Redesigning a nanobody against a Nocardioides DUF4232 protein

The target is a DUF4232 domain-containing protein from Nocardioides: MSTTADRRPRRKALAALLVGILVATGCADAQEEPLRPTSTDGGPSEPAQDVPRPDVTFDVEVSPGSDAIAVSWSLTNTGDAPLMVVDRVPRASGASVAYDPEEAYVVGGDDGAVQVAQRLYDLPETDRMTWARLPRAGATELAPGDVLRRDLAVELPLRRSSPWGDDIGHGPIELPDPVTSVQFCLGVVAGEPEPSWGLDRTDGEVLLNHGGGAVAAQHVLCSDPIPLD

The starting nanobody, numbered sequentially along its chain: QVQLQESGGGLVQAGGSLRLSCAASERLSSLYAMGWFRQAPGREREFLAQINFITDSIYYAESVKDRTTISRDNAKNTVYLEMNNLNADDTGIYFCAAKKLSGRFTSSEYDYWGQGTQVTVSS

Predicted complex (target, then binder):
Amino acid sequence: MSTTADRRPRRKALAALLVGILVATGCADAQEEPLRPTSTDGGPSEPAQDVPRPDVTFDVEVSPGSDAIAVSWSLTNTGDAPLMVVDRVPRASGASVAYDPEEAYVVGGDDGAVQVAQRLYDLPETDRMTWARLPRAGATELAPGDVLRRDLAVELPLRRSSPWGDDIGHGPIELPDPVTSVQFCLGVVAGEPEPSWGLDRTDGEVLLNHGGGAVAAQHVLCSDPIPLD
Amino acid sequence: QVQLQESGGGLVQAGGSLRLSCAASERLSSLYAMGWFRQAPGREREFLAQINFITDSIYYAESVKDRTTISRDNAKNTVYLEMNNLNADDTGIYFCAAKKLSGRFTSSEYDYWGQGTQVTVSS
Repeated sequence: MSTTADRRPRRKALAALLVGILVATGCADAQEEPLRPTSTDGGPSEPAQDVPRPDVTFDVEVSPGSDAIAVSWSLTNTGDAPLMVVDRVPRASGASVAYDPEEAYVVGGDDGAVQVAQRLYDLPETDRMTWARLPRAGATELAPGDVLRRDLAVELPLRRSSPWGDDIGHGPIELPDPVTSVQFCLGVVAGEPEPSWGLDRTDGEVLLNHGGGAVAAQHVLCSDPIPLD
Repeated sequence: QVQLQESGGGLVQAGGSLRLSCAASERLSSLYAMGWFRQAPGREREFLAQINFITDSIYYAESVKDRTTISRDNAKNTVYLEMNNLNADDTGIYFCAAKKLSGRFTSSEYDYWGQGTQVTVSS
């Protein structure tokens, strides 16, 4: 659903959005490291991020409300090579799955933190299960000079949503209670595709596997954490 | 309420195969996941396989991964379990189960269960 057509009409709107944020961002985003999932109850600890940041400008606003947390973001490719932006999360759509730019994963971290994300996640550590088909997320190719913008909202109270499901063989995984902060994270994959990425270009969709080689080529861009009362 | 109906059980020769069906009373797209379990006499219920309709993933218990296949037919609202190279340890009652969507996200538990179908493996 997300197309290159969004790039052209939204360049001017994104520029207006960037004017609202321009003073704070410049050419470099100050990004916090991604929140780690809660390791005790089902996710592996997320490894330290050692993938170089691609040449991008990332602007994000996270706005908690009474019924939902709204997220608005834009990403400009300021480099000279195309990027894959992991901006579509699967949801049910009639008899099939849609990879929807208005959907997000919701995973727990330490100390009451929650990550709302459009990104790929590593394969979880478990000796109870074997994945015959890895879960996938959708991506949008972003050409040099182009801008991609998405608006989404996640309903409150937050509900966990992980590509790996609710239980990896050690009992159900829960979000922290209470949730004390939230951040938004976006995955950006750069470089030459390899078979281990699971890249699938079917019916105009670009799909990548969680738990595969694309994760090793992913840089995760995050907002500052926003406290929740 | 989701109603689930298993079929395809019965007597099978050792070394043979089984193919079970589980028909759901709702479209598969309205569910989060469906899975297969079994219970042998005197043993705890054992997970076998799950297909997830949202994440588009499939996973199996390690103990049966090499001989088990889960699949679906959306037009029939049905999920299947195939298991090959059966032996006496595969005797038991086979259940299908479902997790239903709650809004746009899902619960962590299988909330709906079929009544089960008996599979008996003879030597």

All structures and binding changes here come from a computer model's predictions, not from measurements.

1. Problem: What does p.Ile54Glu do in the nanobody's CDR2? Solution: It is predicted to impair binding. Ile54 rests against target Arg91 and Ala92, whereas the variant cannot be placed with confidence. Despite the nearby arginine, this spot probably suits a hydrophobic side chain better than a charged one.

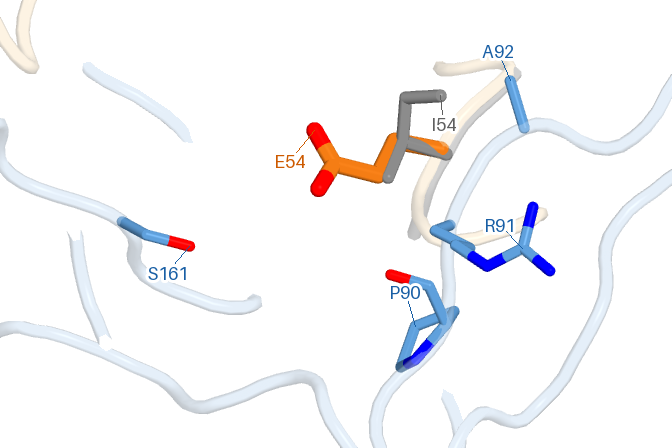
p.Ile54Glu overlaid on the earlier pose near target Pro90, Arg91 and Ala92, with the old side chain gray, the new one orange and target residues blue. Here and below, any dashes link polar atoms that lie close in one sampled model; the text goes by what most predictions agree on, which may be fewer bonds.

2. Problem: How does p.Ser57Asn, also in CDR2, fare? Solution: The variant is a poorer predicted binder. Ser57 sits against Pro135 in a target loop, and asparagine yields no reliable pose. There may be little room for a larger side chain.

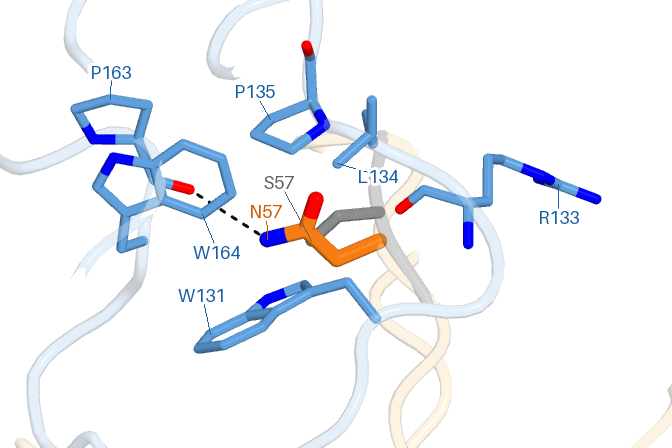
p.Ser57Asn near target Trp131, Pro135 and Pro163.

3. Problem: What follows from p.Tyr59Leu in CDR2? Solution: It is predicted to boost binding greatly and enters the working design. Leucine, like tyrosine, lies against Met129 and Trp131 on a target strand. The nanobody shifts, bringing its Ile58 against target Ala132 and losing the hydrogen bond from its Ser29 to the target Gly94 backbone. A smaller hydrophobic side chain may let CDR2 settle more snugly on the strand.

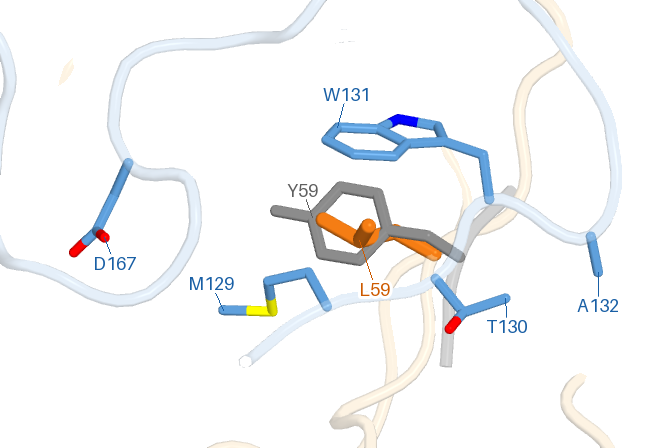
p.Tyr59Leu near target Met129, Trp131 and Ala132.

4. Problem: What about p.Thr55Val and p.Asp56Glu together in CDR2? Solution: Predicted binding is essentially unchanged, so neither stays. Val55 touches target Pro135 as threonine does. The longer Glu56 reaches target Val97 and hydrogen-bonds to Tyr99, keeping the Arg136 salt bridge but losing the one to Arg133. These gains and losses may cancel.

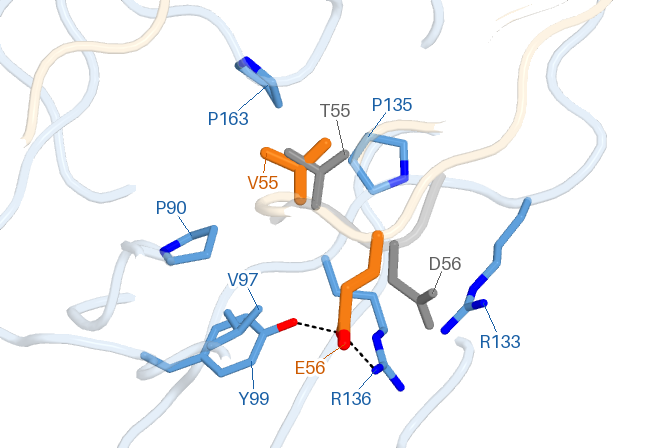
p.Thr55Val and p.Asp56Glu near target Tyr99, Arg133, Pro135 and Arg136.

5. Problem: What happens when p.Thr55Asp in CDR2 accompanies p.Phe105Asp in CDR3? Solution: The pair is predicted to improve binding, and both join the working design. Asp55 stays against target Pro135, while Asp105 makes no lasting contact where phenylalanine only grazes the target. The pose moves, breaking salt bridges from nanobody Asp56, Lys99 and Arg104 to target Arg133, Asp166 and Glu103, respectively. The contacts do not explain the gain, and neither replacement can take sole credit.

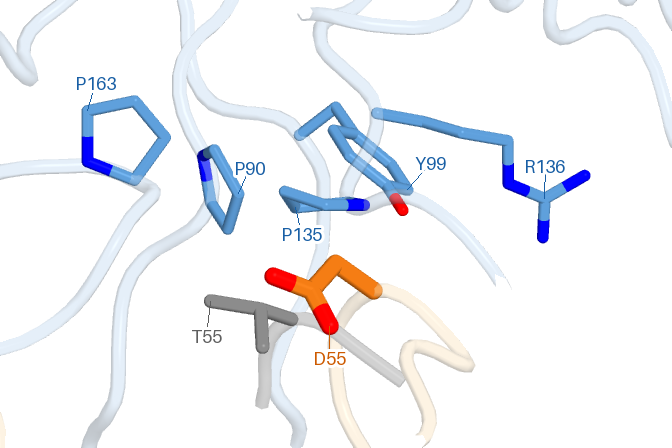
p.Thr55Asp near target Pro90, Pro135 and Arg136.

6. Problem: Does p.Ser108Trp in CDR3 make a difference? Solution: Predicted binding stays about level, and serine remains. Ser108 brushes target Asp166, but tryptophan finds no stable partner, although the shifted pose brings nanobody Leu59 against target Thr130. The large ring apparently has no pocket to fill.

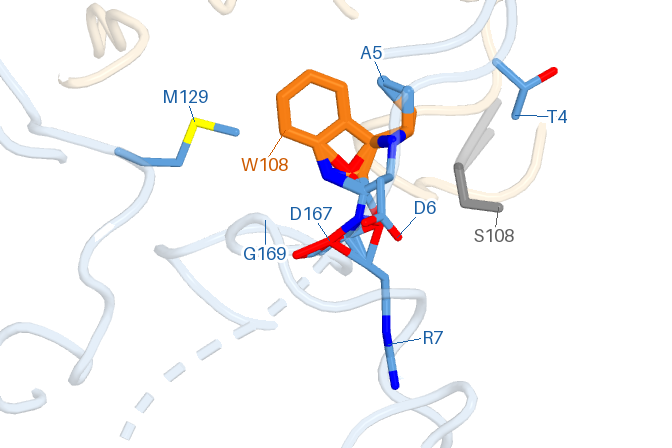
p.Ser108Trp near target Met129 and Asp167, with the old binder overlaid on the new pose.

7. Problem: How does CDR2 respond to p.Ser57Tyr? Solution: This variant is predicted to bind far worse. Tyrosine adds target Trp131 to serine's Pro135 contact, but the nanobody moves. Its Ile58 loses packing against target Arg133, and its Asp56 switches salt bridges from Arg136 to Arg133. As with asparagine, extra bulk may be crowding the site.

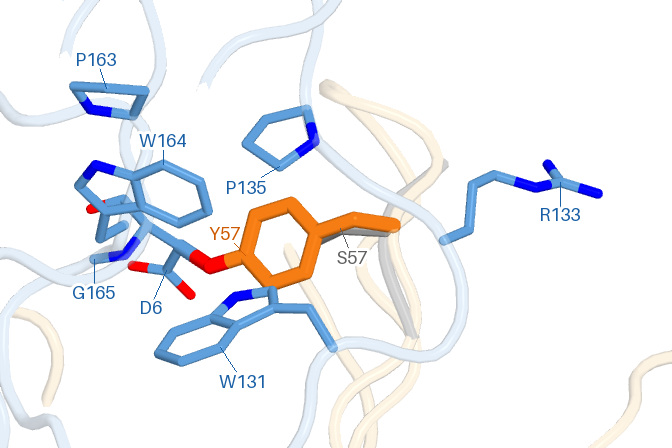
p.Ser57Tyr near target Trp131, Arg133 and Pro135, with the old binder overlaid on the new pose.

8. Problem: What does p.Tyr32Met do in CDR1? Solution: It leaves predicted binding much the same and is not kept. Tyr32 only skims target Ala92, and methionine makes no persistent contact, while nanobody Ser108 gains a backbone hydrogen bond to target Asp166. The aromatic ring seems dispensable.

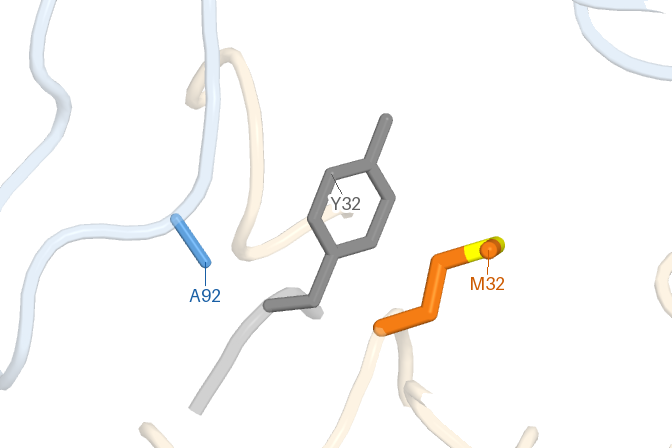
p.Tyr32Met near target Ala92.

9. Problem: What comes of combining p.Ser57Glu in CDR2 with p.Leu101Phe in CDR3? Solution: Predicted binding is sharply reduced. The original residues rest on target Pro135 and Ala92, respectively, and the variant has no dependable pose. The result fits the earlier trouble with enlarging Ser57, but the two replacements' effects cannot be separated.

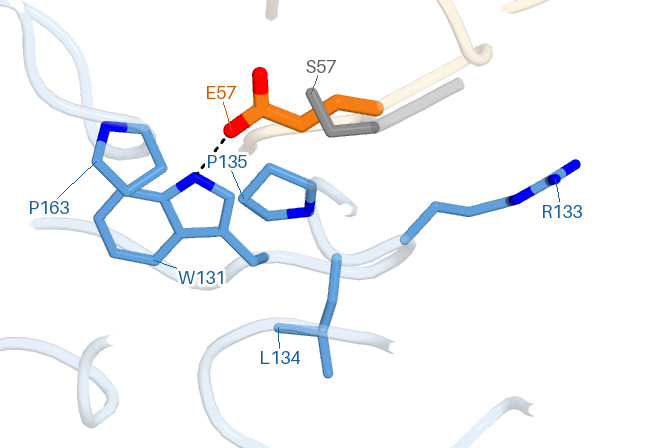
p.Ser57Glu near target Trp131, Arg133 and Pro135.

10. Problem: How does p.Arg104Tyr fare in CDR3? Solution: It is predicted to bind about as well, so arginine stays. Arg104 forms a salt bridge with target Glu155 in this pose, whereas tyrosine holds no consistent contact. That bridge probably contributes little.

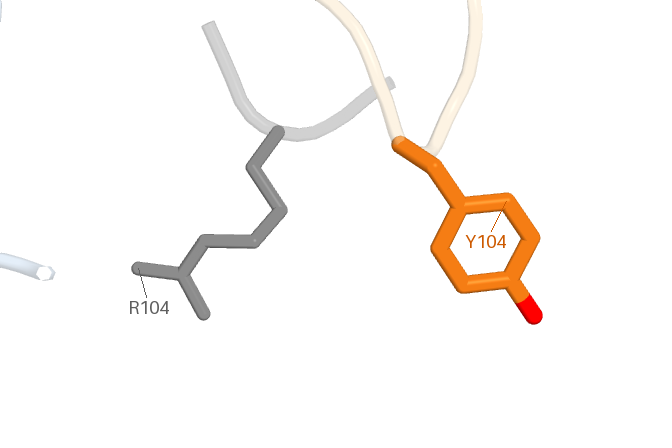
p.Arg104Tyr, with the old binder overlaid on the new pose and no target residue close enough to draw.

11. Problem: What is the effect of p.Ile58Tyr in CDR2? Solution: It is predicted to diminish binding. Both residues make backbone hydrogen bonds with target Ala132 and Arg133 and lean on Arg133, but tyrosine loses the packing against Ala132. Nanobody Asp56 also swaps its salt bridge from target Arg136 to Arg133. A bulky ring may fit poorly beside this strand pairing.

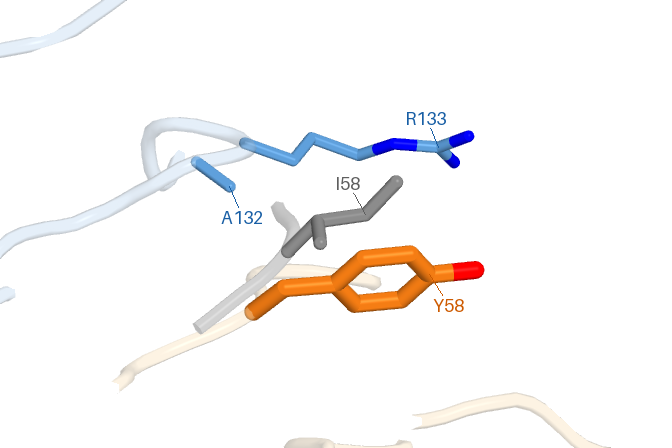
p.Ile58Tyr near target Ala132 and Arg133.

12. Problem: What happens with p.Lys99Trp in CDR3? Solution: The result is a poorer predicted binder. Lys99 has no stable target contact in the working design, and tryptophan merely grazes target Asp166 as the pose shifts. The contacts offer no clear reason, though lysine may suit that acidic neighborhood better.

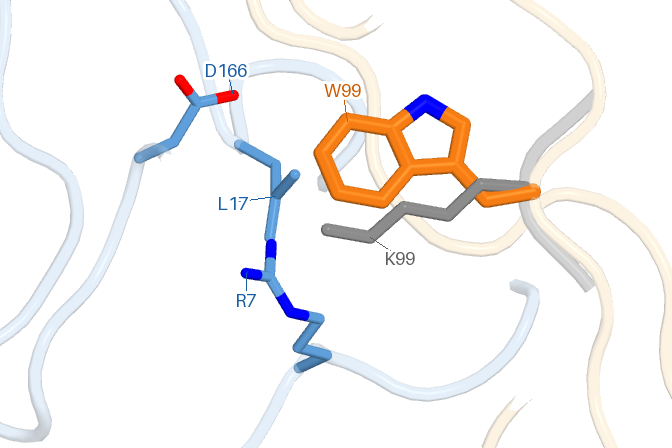
p.Lys99Trp near target Asp166, with the old binder overlaid on the new pose.

13. Problem: And p.Ile58Leu in CDR2? Solution: Predicted binding is effectively unchanged, and isoleucine is retained. Leucine keeps the backbone bonds and the packing on target Arg133. Like tyrosine, it loses the Ala132 packing and brings the same salt bridge swap at nanobody Asp56. Those changes alone therefore cannot explain tyrosine's result, leaving size or shape as the likelier cause.

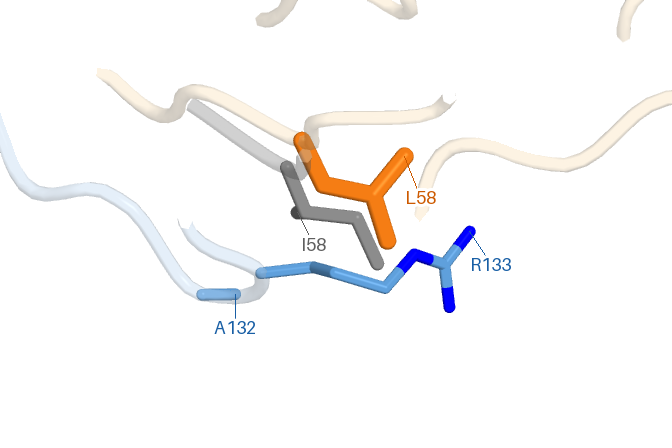
p.Ile58Leu near target Ala132 and Arg133.

14. Problem: What does p.Tyr32Gly do in CDR1? Solution: Predicted binding is improved, and glycine enters the working design. Tyrosine's faint contact with target Ala92 disappears. In the shifted pose, nanobody Arg104 lies against target Arg91, and nanobody Asp56 loses its salt bridge to Arg136. Since methionine brings no benefit, the gain may come from the space or flexibility that glycine provides.

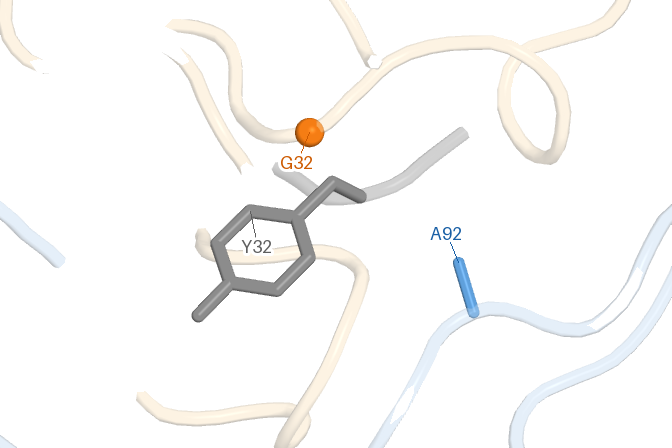
p.Tyr32Gly near target Ala92.

15. Problem: How does p.Ser57Tyr fare with Gly32 in place? Solution: Again, it is predicted to impair binding severely. Tyrosine touches target Trp131, Leu134 and Pro135, where serine touches only Pro135. The nanobody shifts, moving its Arg104 away from target Arg91, while its Ser108 trades packing on target Asp166 for a backbone hydrogen bond. The added contacts probably come at the expense of overall fit.

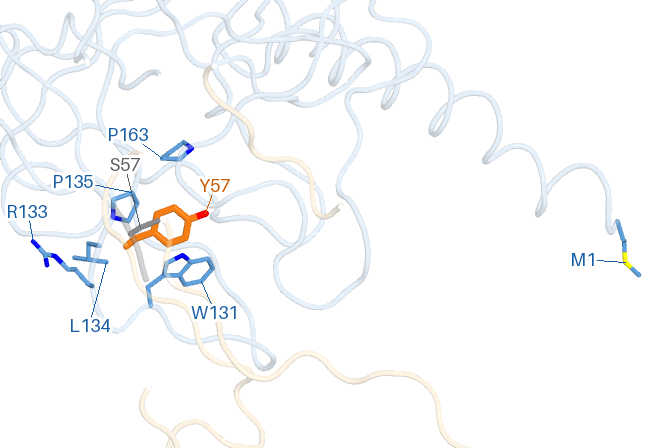
p.Ser57Tyr near target Trp131, Leu134 and Pro135.

16. Problem: What does p.Arg104His change in CDR3? Solution: Predicted binding holds steady, and the replacement is dropped. Arg104 sits against target Arg91, putting two positive charges close together. Histidine keeps the packing, hydrogen-bonds to target Arg91 and Glu103, and pairs backbones with Ala92. This looks like better chemistry, so the contacts leave the flat result unexplained.

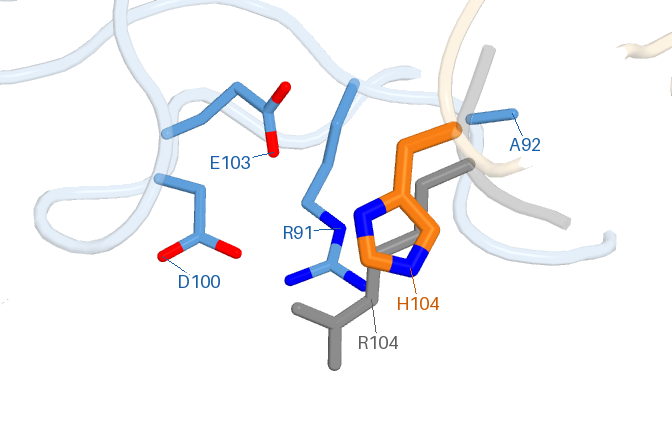
p.Arg104His near target Arg91, Ala92 and Glu103.

17. Problem: What about p.Arg104Asn at the same position? Solution: It is neither a better nor a poorer predicted binder, so arginine remains. Asparagine removes the like-charge pairing, rests on target Arg91 and Glu103, and hydrogen-bonds to Glu103 and the Pro90 backbone. Nanobody Asp56 gains contact with target Val97, while nanobody Ser29 leaves Ala95. Position 104 appears tolerant of quite different side chains.

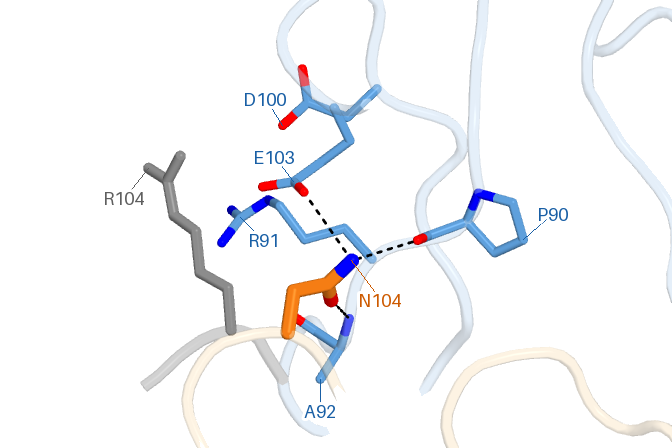
p.Arg104Asn near target Pro90, Arg91 and Glu103.

The best design comes from trial 14 and carries p.Tyr32Gly, p.Thr55Asp, p.Tyr59Leu and p.Phe105Asp. It has a confidently modelled interface and is predicted to bind far better than the starting nanobody.

Its sequence is: QVQLQESGGGLVQAGGSLRLSCAASERLSSLGAMGWFRQAPGREREFLAQINFIDDSILYAESVKDRTTISRDNAKNTVYLEMNNLNADDTGIYFCAAKKLSGRDTSSEYDYWGQGTQVTVSS

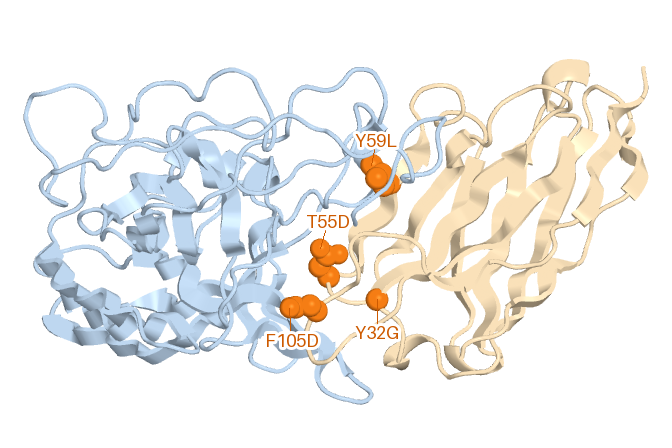
The final complex, with the target pale blue, the nanobody pale orange and side chains that differ from the start shown as orange spheres.

What does this target want? The predictions favor a close fit of CDR2 and the adjoining framework along target Arg128 to Arg133, with backbone hydrogen bonds from nanobody Asp56, Ile58, Tyr60 and Glu62. On the nanobody, they favor leucine at 59 against target Met129 and Trp131, isoleucine or leucine at 58, and a small serine at 57 beside target Pro135. Hydrophobic Ile54 and Leu101 both rest against target Ala92. Glycine is preferred at nanobody position 32, and aspartates at 55 and 105 are supported only as a pair.

The predictions argue against glutamate at nanobody position 54, larger residues at 57, tyrosine at 58 and tryptophan at 99. The replacements tried at 104 and 108 make little difference. Overall, the modelled interface seems to reward compact side chains that preserve the strand pairing more than it rewards extra salt bridges or side-chain hydrogen bonds.